# Side-chain replacements in a minibinder against a Nocardioides DUF222 protein

The target was a DUF222 domain-containing protein from Nocardioides.

Target sequence: MSLTTAAKVEVLSVLVRAGREARAPLTPHDCNTVVETSAHLAEIAPTLPERSPGERARATRSAMELFLSLDCPQLAPELREELAQAVEHVVVRHPATAP

Starting minibinder: MSKELEKEVKRFQKLARDPNTPHDEVSQQGMRLVKAGAKDGEEALKLLRRLAKELRRKGSPHAFAAKRHAFLLGFVIKHA

Computed backbone of the complex, before any changes:
């Protein structure tokens, strides 16, 4: 499974749980933004210059959380944090394969 | 800004300004641009931010893509 697909799957899992638990209304825009942004960040993470896998993953998590706070302000902060952690988890498990 | 990066920026601008461009095509070009801009992307970033504002003002279907790729480019530059 590709890194981008793994990121999409992971964040979708979080969104499905959030929807089932009625934790917050999820708009199509917010869901699409979450899925697309996670995939894009997962694609970029391996291109970051020589950092530890943990540093790359933390930088990617912070970027995800920041972007969602700006573009999806209606998401609960806890849900934003869960989504960002999902991206971090995927990135740390798939270390960079930079040439 | 290198000639290679300038070419990627101009191509992204052309694709994103056309409302009929498929979203996938804009996204693919956006990622090419972001990856190319890691080392010398500051001017490209200014251009993408300007493009995002232009497209938002016009109600373009590609306004969000321009905003997202400007953010991604800023992220890559920060961590270069």
């Amino acid at each position: 499974m590709s890194l981008t697909t793994a990121a999409k799957v992971e964040v979708l899992s979080v969104l499905v749980r959030a929807g089932r638990e009625a934790r917050a209304p999820l708009t199509p825009h917010d869901c699409n933004t979450v899925v697309e942004t996670s995939a894009h960040l997962a694609e970029i993470a391996p291109t970051l210059p020589e950092r530890s896998p943990g540093e790359r993953a933390r930088a990617t998590r912070s970027a995800m959380e920041l972007f969602l706070s700006l573009d999806c302000p209606q998401l609960a902060p806890e849900l934003r944090e869960e989504l960002a952690q999902a991206v971090e988890h995927v990135v740390v498990r798939h270390p960079a394969t930079a040439p | 800004m290198s000639k290679e990066l300038e070419k990627e920026v101009k191509r992204f601008q052309k694709l994103a300004r056309d409302p009929n461009t498929p979203h996938d095509e804009v996204s693919q070009q956006g990622m090419r641009l972001v990856k190319a801009g890691a080392k010398d992307g500051e001017e490209a970033l200014k251009l993408l931010r300007r493009l995002a504002k232009e497209l938002r003002r016009k109600g373009s279907p590609h306004a969000f893509a321009a905003k997202r790729h400007a953010f991604l480019l800023g992220f890559v530059i920060k961590h270069a």

All structures and binding effects described here were predicted by computation, and none is an experimental observation.

## 1. Mutant V34P/F75V/A80I

V34P/F75V/A80I was predicted to be very harmful, and the starting design remained the baseline. In that design, binder Phe75 on helix 4 lay against target Leu41, Ile44, Leu48, Ala59 and Ala63. Binder Val34 on helix 2 also met Ile44, while the terminal Ala80 only grazed target Pro49. The mutant could not be placed reliably on the target. Valine may have underfilled the hydrophobic patch, or proline may have distorted helix 2.

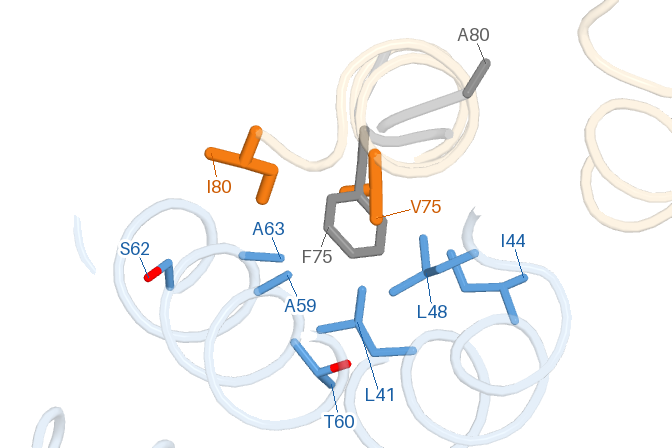
F75V and A80I are shown with target residues including Leu41, Ile44 and Leu48, with old side chains in gray, new ones in orange and the target's in blue. Dashes in these pictures mark polar contacts in a single prediction; the description keeps to bonds found in a majority of the models.

## 2. Mutant F64L/H69Y/L72N

By the model, F64L/H69Y/L72N was much less likely to bind than the baseline, and it gave no dependable complex. Binder Phe64 had rested against target His29, binder His69 had brushed target His40, and binder Leu72 had fitted against His40, Leu41 and Ile44. A polar amide among these largely nonpolar neighbors was a plausible cause, although the replacements were not separated.

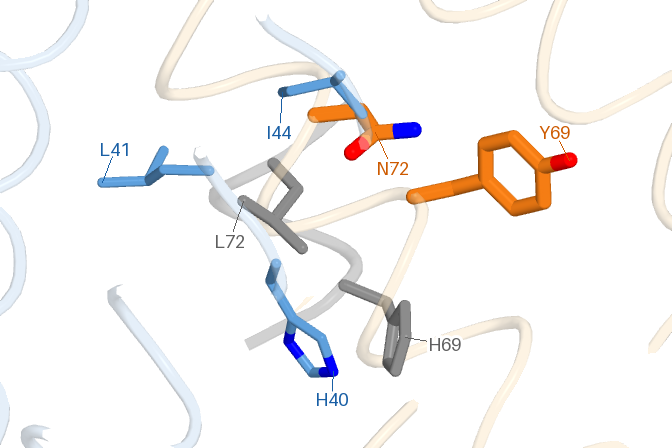
L72N and H69Y are shown with target His40, Leu41 and Ile44.

## 3. Mutant H69N/F75R

H69N/F75R was computed to be strongly unfavorable, and its position on the target was uncertain. Binder His69 had made little contact, so the loss of Phe75 was the likelier explanation. Burying arginine among the target's leucine, isoleucine and alanine side chains would strip water from a charged group, which is costly.

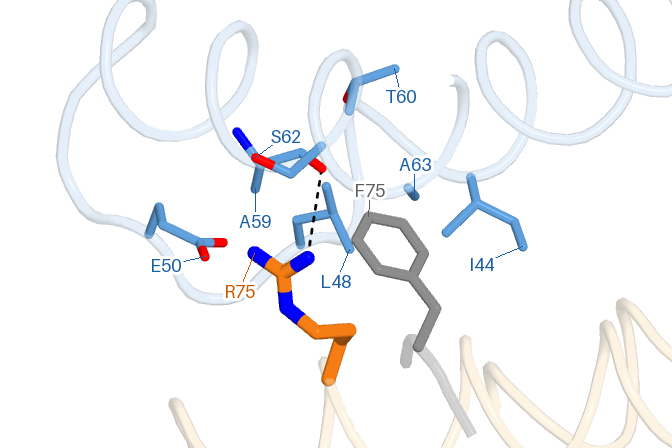
F75R is shown with target residues including Ile44, Leu48, Ala59 and Ala63.

## 4. Mutant F64W/F75Y

F64W/F75Y was far inferior by the score, with no trustworthy binding arrangement. Both binder positions stayed aromatic, but tryptophan added bulk where Phe64 had met target His29, and tyrosine added a hydroxyl to the ring that had occupied the hydrophobic patch. Crowding or an unpaired polar group could have been responsible.

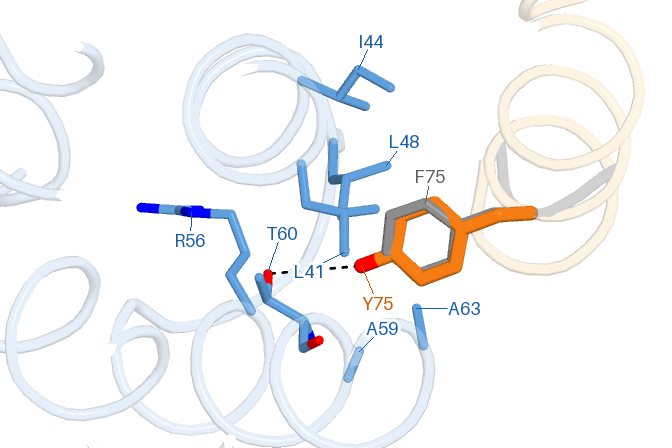
F75Y is shown with target residues including Leu41, Ile44, Leu48 and Ala63.

## 5. Mutant A38R/F64R/K67R

A38R/F64R/K67R was predicted to be helpful and became the baseline. Where binder Phe64 had touched only target His29, Arg64 lay along His29, Asp30 and Thr33 and formed salt bridges with Asp30 and Asp71. In a binder loop, Arg38 hydrogen-bonded to the backbone of target Thr47, whereas Ala38 had made no lasting contact. Binder Arg67 only skimmed Asp71, with which Lys67 had formed a salt bridge.

Elsewhere, binder Arg68 traded target His40 for Thr37, and binder Val34 left target Ile44. The new polar contacts probably outweighed the losses, but no replacement could be credited alone.

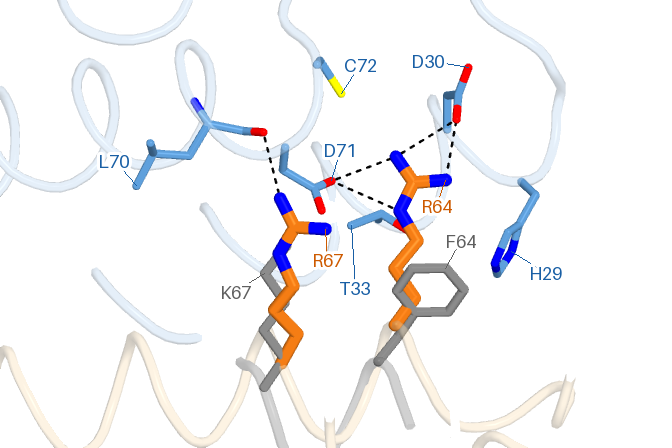
F64R and K67R are shown with target residues including His29, Asp30, Thr33 and Asp71.

## 6. Mutant R64K

R64K was inferior to the new baseline by the score. Binder Lys64 kept the salt bridge to target Asp30 but lost the one to Asp71, along with the contacts to His29 and Thr33. Positive charge alone was apparently insufficient. Arginine's broad guanidinium group can span neighboring carboxylates more readily than lysine's compact amino group.

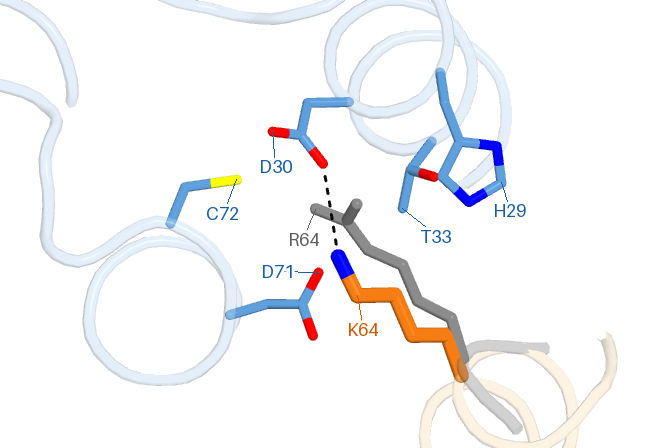
R64K is shown with target Asp30, Asp71 and their neighbors.

## 7. Mutant R68I

R68I was computed to be strongly favorable and was carried forward. Binder Arg68 had touched target Thr37 and Phe67 without forming a salt bridge, and Ile68 retained only the contact with Phe67. A compact hydrocarbon probably suited that aromatic neighbor better than an unpaired charge did. On helix 2, binder His23 now rested against target Glu36 and hydrogen-bonded to it, although binder Asp24 also approached that like-charged residue.

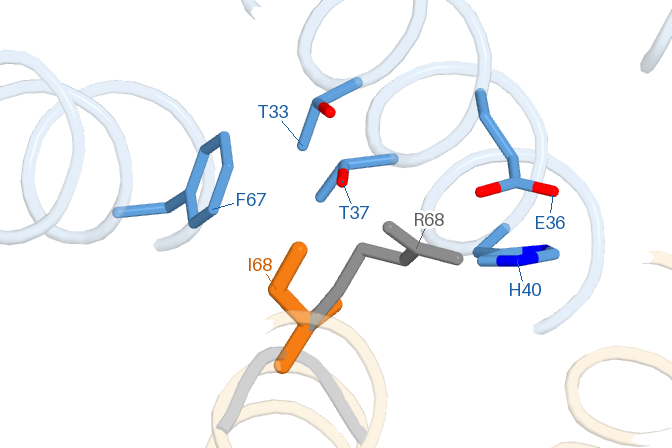
R68I is shown with target residues including Glu36, Thr37 and Phe67.

## 8. Mutant R56K

R56K was predicted to be harmless but offered no clear gain, so the baseline kept Arg56. At this position on binder helix 3, neither side chain made persistent contact with the target. The result was consistent with a charge-preserving exchange away from the interface.

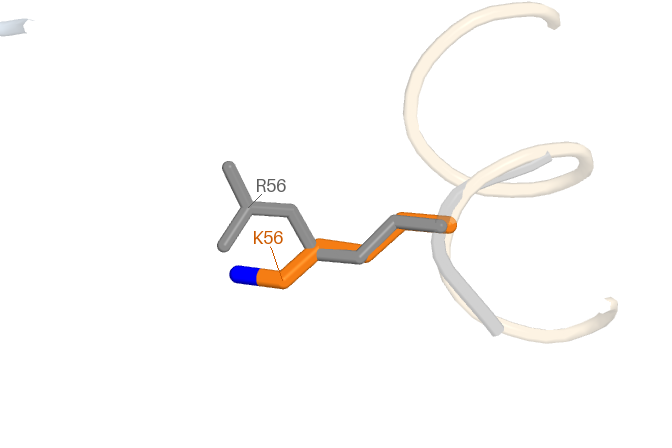
R56K is shown with no target residue near enough to be drawn.

## 9. Mutant R64A

With R64A, the binder was much less likely to bind, by the model. Alanine lacked both the reach and the charge of Arg64, and the contacts with target His29, Asp30, Thr33 and Asp71 disappeared. Binder His23 and Asp24 also drew away from target Glu36. This single replacement suggested that Arg64 anchored its end of the interface.

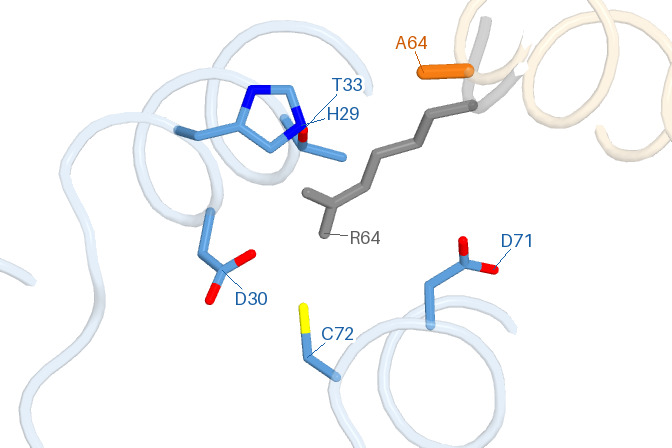
R64A is shown with target residues including His29, Asp30, Thr33 and Asp71.

## 10. Mutant L72I/V76A/H79Y

L72I/V76A/H79Y was computed to be highly unfavorable. Binder Ile72 kept target His40 but lost Leu41 and Ile44, and Ala76 scarcely reached Ile44, which Val76 had covered. Binder Tyr79 stayed against target Leu48 and Arg51 and added Ala59, but lacked the side-chain hydrogen bond that His79 had made to Arg51.

Binder Phe75 gained target Thr60, while binder His23 and Ser27 lost their hydrogen bonds to target Glu36. Poorer coverage of Ile44 may have contributed to the decline.

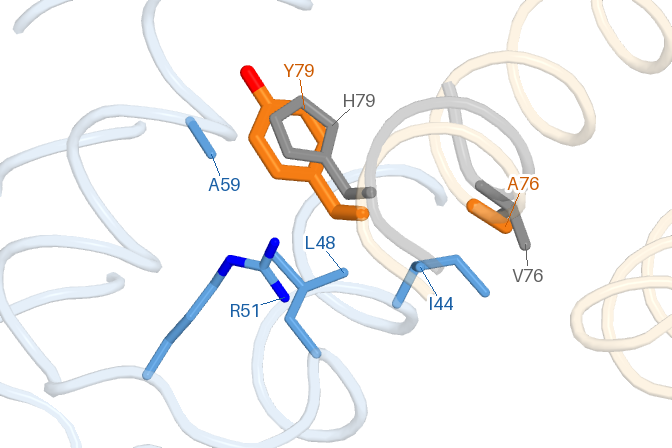
H79Y and V76A are shown with target Ile44, Leu48, Arg51 and Ala59.

## 11. Mutant M31Y/L72M

M31Y/L72M fell far below the baseline by the score. Binder Met31 had lain across target His40, Glu43 and Ile44, and Tyr31 gained a hydrogen bond to Glu43 but lost Ile44. Binder Met72 touched only His40, giving up Leu41 and Ile44. Binder His23 exchanged target Glu36 for His29. The added hydrogen bond apparently could not compensate for the lost hydrophobic contacts.

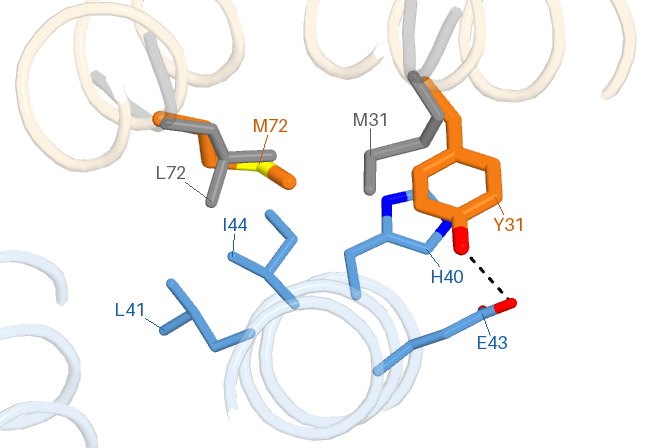
M31Y and L72M are shown with target His40, Leu41, Glu43 and Ile44.

## 12. Mutant R67Q/F71L

R67Q/F71L was predicted to be very harmful, and no reliable complex emerged. In the baseline, binder Arg67 formed a salt bridge with target Asp71, and binder Phe71 covered target Ala63, Leu66, Phe67 and Leu70. Glutamine removed the charge and leucine offered less nonpolar surface, so either replacement could have mattered.

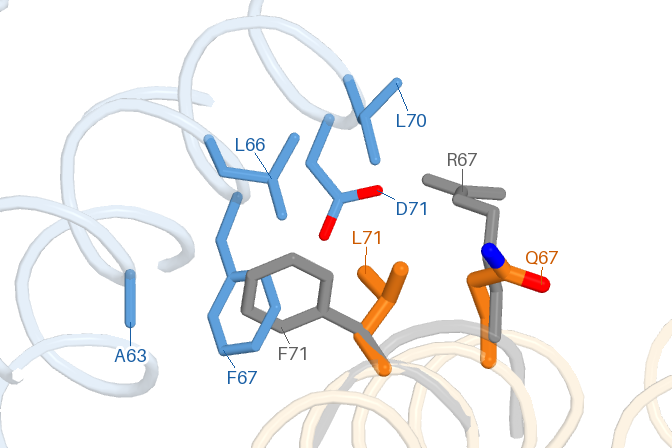
F71L and R67Q are shown with target Ala63, Leu66, Phe67, Leu70 and Asp71.

## 13. Mutant R64H/R67H

The model rated R64H/R67H much less likely to bind. Binder His64 touched target His29 and Thr33 and hydrogen-bonded to the latter, while binder His67 hydrogen-bonded to target Asp71. The salt bridges to Asp30 and Asp71 were gone, however, as was the hydrogen bond from binder Ser27 to target Glu36. Histidine, shorter and mostly uncharged at neutral pH, seemed a poor substitute beside the aspartates.

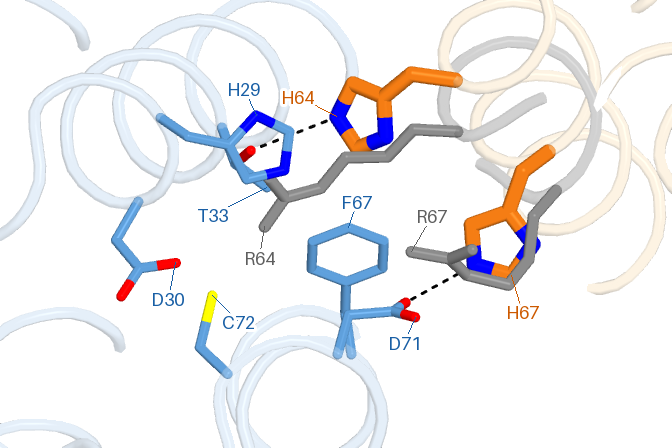
R64H and R67H are shown with target residues including Asp30, Thr33 and Asp71.

## 14. Mutant R64M

R64M was computed to be unfavorable. Binder Met64 retained only the contact with target Thr33, and binder His23 again left target Glu36. The decline was smaller than with alanine, suggesting that a long side chain had some value even when it could not pair with the target's Asp30 and Asp71.

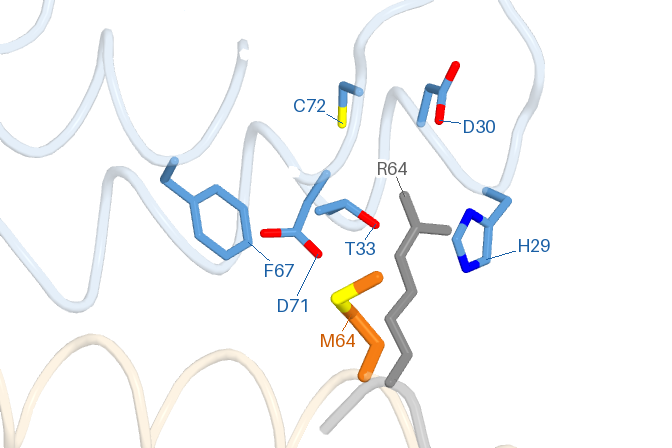
R64M is shown with target residues including Asp30, Thr33 and Asp71.

## 15. Mutant H69Q/A80S

H69Q/A80S was superior by the score and became the baseline. Binder Gln69 only brushed target His40, and binder Ser80 only grazed target Pro49, just as their predecessors had. Both sat at the margin of the interface, and the contacts did not explain the gain.

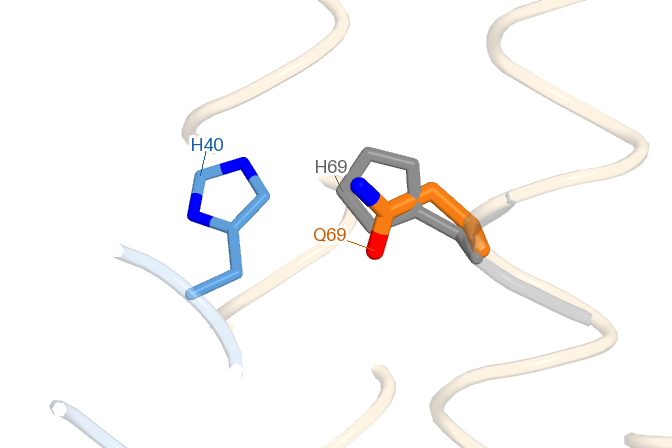
H69Q is shown with target His40.

## 16. Mutant S27P/Q69N

S27P/Q69N was predicted to be harmful. Binder Ser27 had hydrogen-bonded to target Glu36 and His40, whereas Pro27 made only faint contact with His40. The shorter Asn69 no longer reached the target consistently. Binder His23 also lost Glu36, although binder His79 gained a backbone hydrogen bond with target Arg51. Proline lacks serine's hydroxyl and can strain a helix, making it the likelier cause.

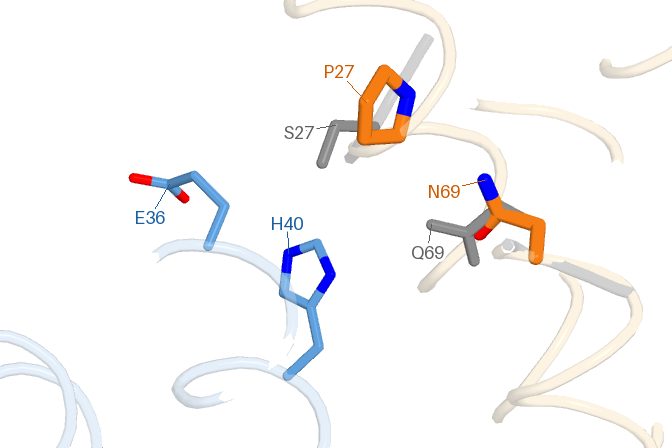
S27P and Q69N are shown with target Glu36 and His40.

## 17. Mutant R64K/L72I

R64K/L72I was less likely to bind, by the model, and was not kept. Binder Lys64 touched target His29 and Thr33 and paired with Asp71, but missed Asp30. Binder Ile72 kept target His40 and Leu41 but lost Ile44, and binder Phe71 lost target Leu70. Gains elsewhere, including a hydrogen bond from binder Gln69 to target His40, apparently did not compensate. As in mutant 6, lysine failed to bridge the aspartates.

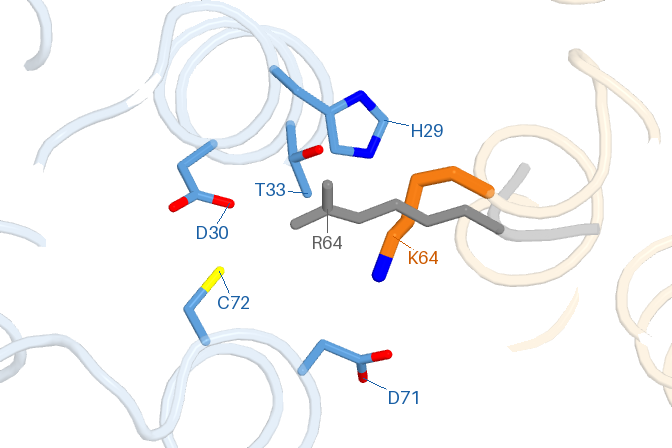
R64K is shown with target Asp30, Asp71 and their neighbors.

## What the predictions favored

The best design was mutant 15, which carried A38R/F64R/K67R/R68I/H69Q/A80S. It was far superior to the starting design by the score, and its interface was predicted with confidence.

Final minibinder: MSKELEKEVKRFQKLARDPNTPHDEVSQQGMRLVKAGRKDGEEALKLLRRLAKELRRKGSPHARAARIQAFLLGFVIKHS

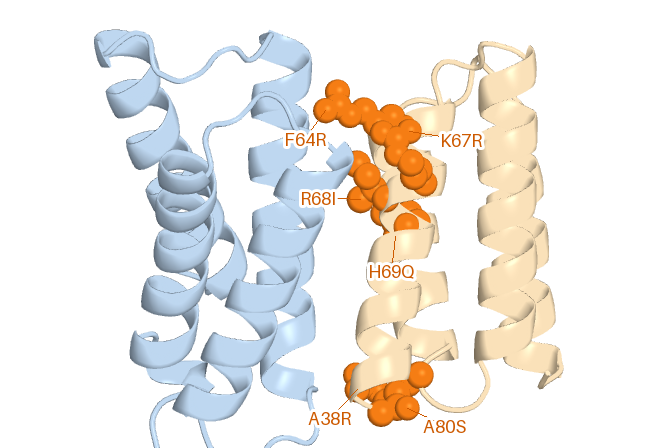
The final complex is shown with the target in pale blue, the binder in pale orange and the side chains that differ from the start as orange spheres.

The predictions favored a hydrophobic center built on binder helix 4. Binder Phe71 covered target Ala63, Leu66, Phe67 and Leu70, while binder Phe75 filled the patch lined by target Leu41, Ile44, Leu48, Ala59 and Ala63. Binder Met31, Leu72 and Val76 converged on target Ile44. Every mutant that altered these residues fared worse, although each carried more than one replacement. At binder position 68, beside target Phe67, a single replacement showed a strong preference for isoleucine over arginine.

Around this center, the model favored well-matched polar groups. The clearest case was binder Arg64, which bridged target Asp30 and Asp71 and outperformed lysine, methionine and alanine. With less direct evidence, the final design also paired binder Arg67 with target Asp71, His23 with target Glu36, and Ser27 with target Glu36 and His40. Binder Lys35 met target Glu43, Arg38 met target Thr47, and His79 met target Leu48 and Glu50.

The changes to avoid, on these predictions, were smaller or more polar side chains in the hydrophobic center, replacements that uncovered target Ile44, proline in binder helix 2, and loss of the arginine between the target's aspartates.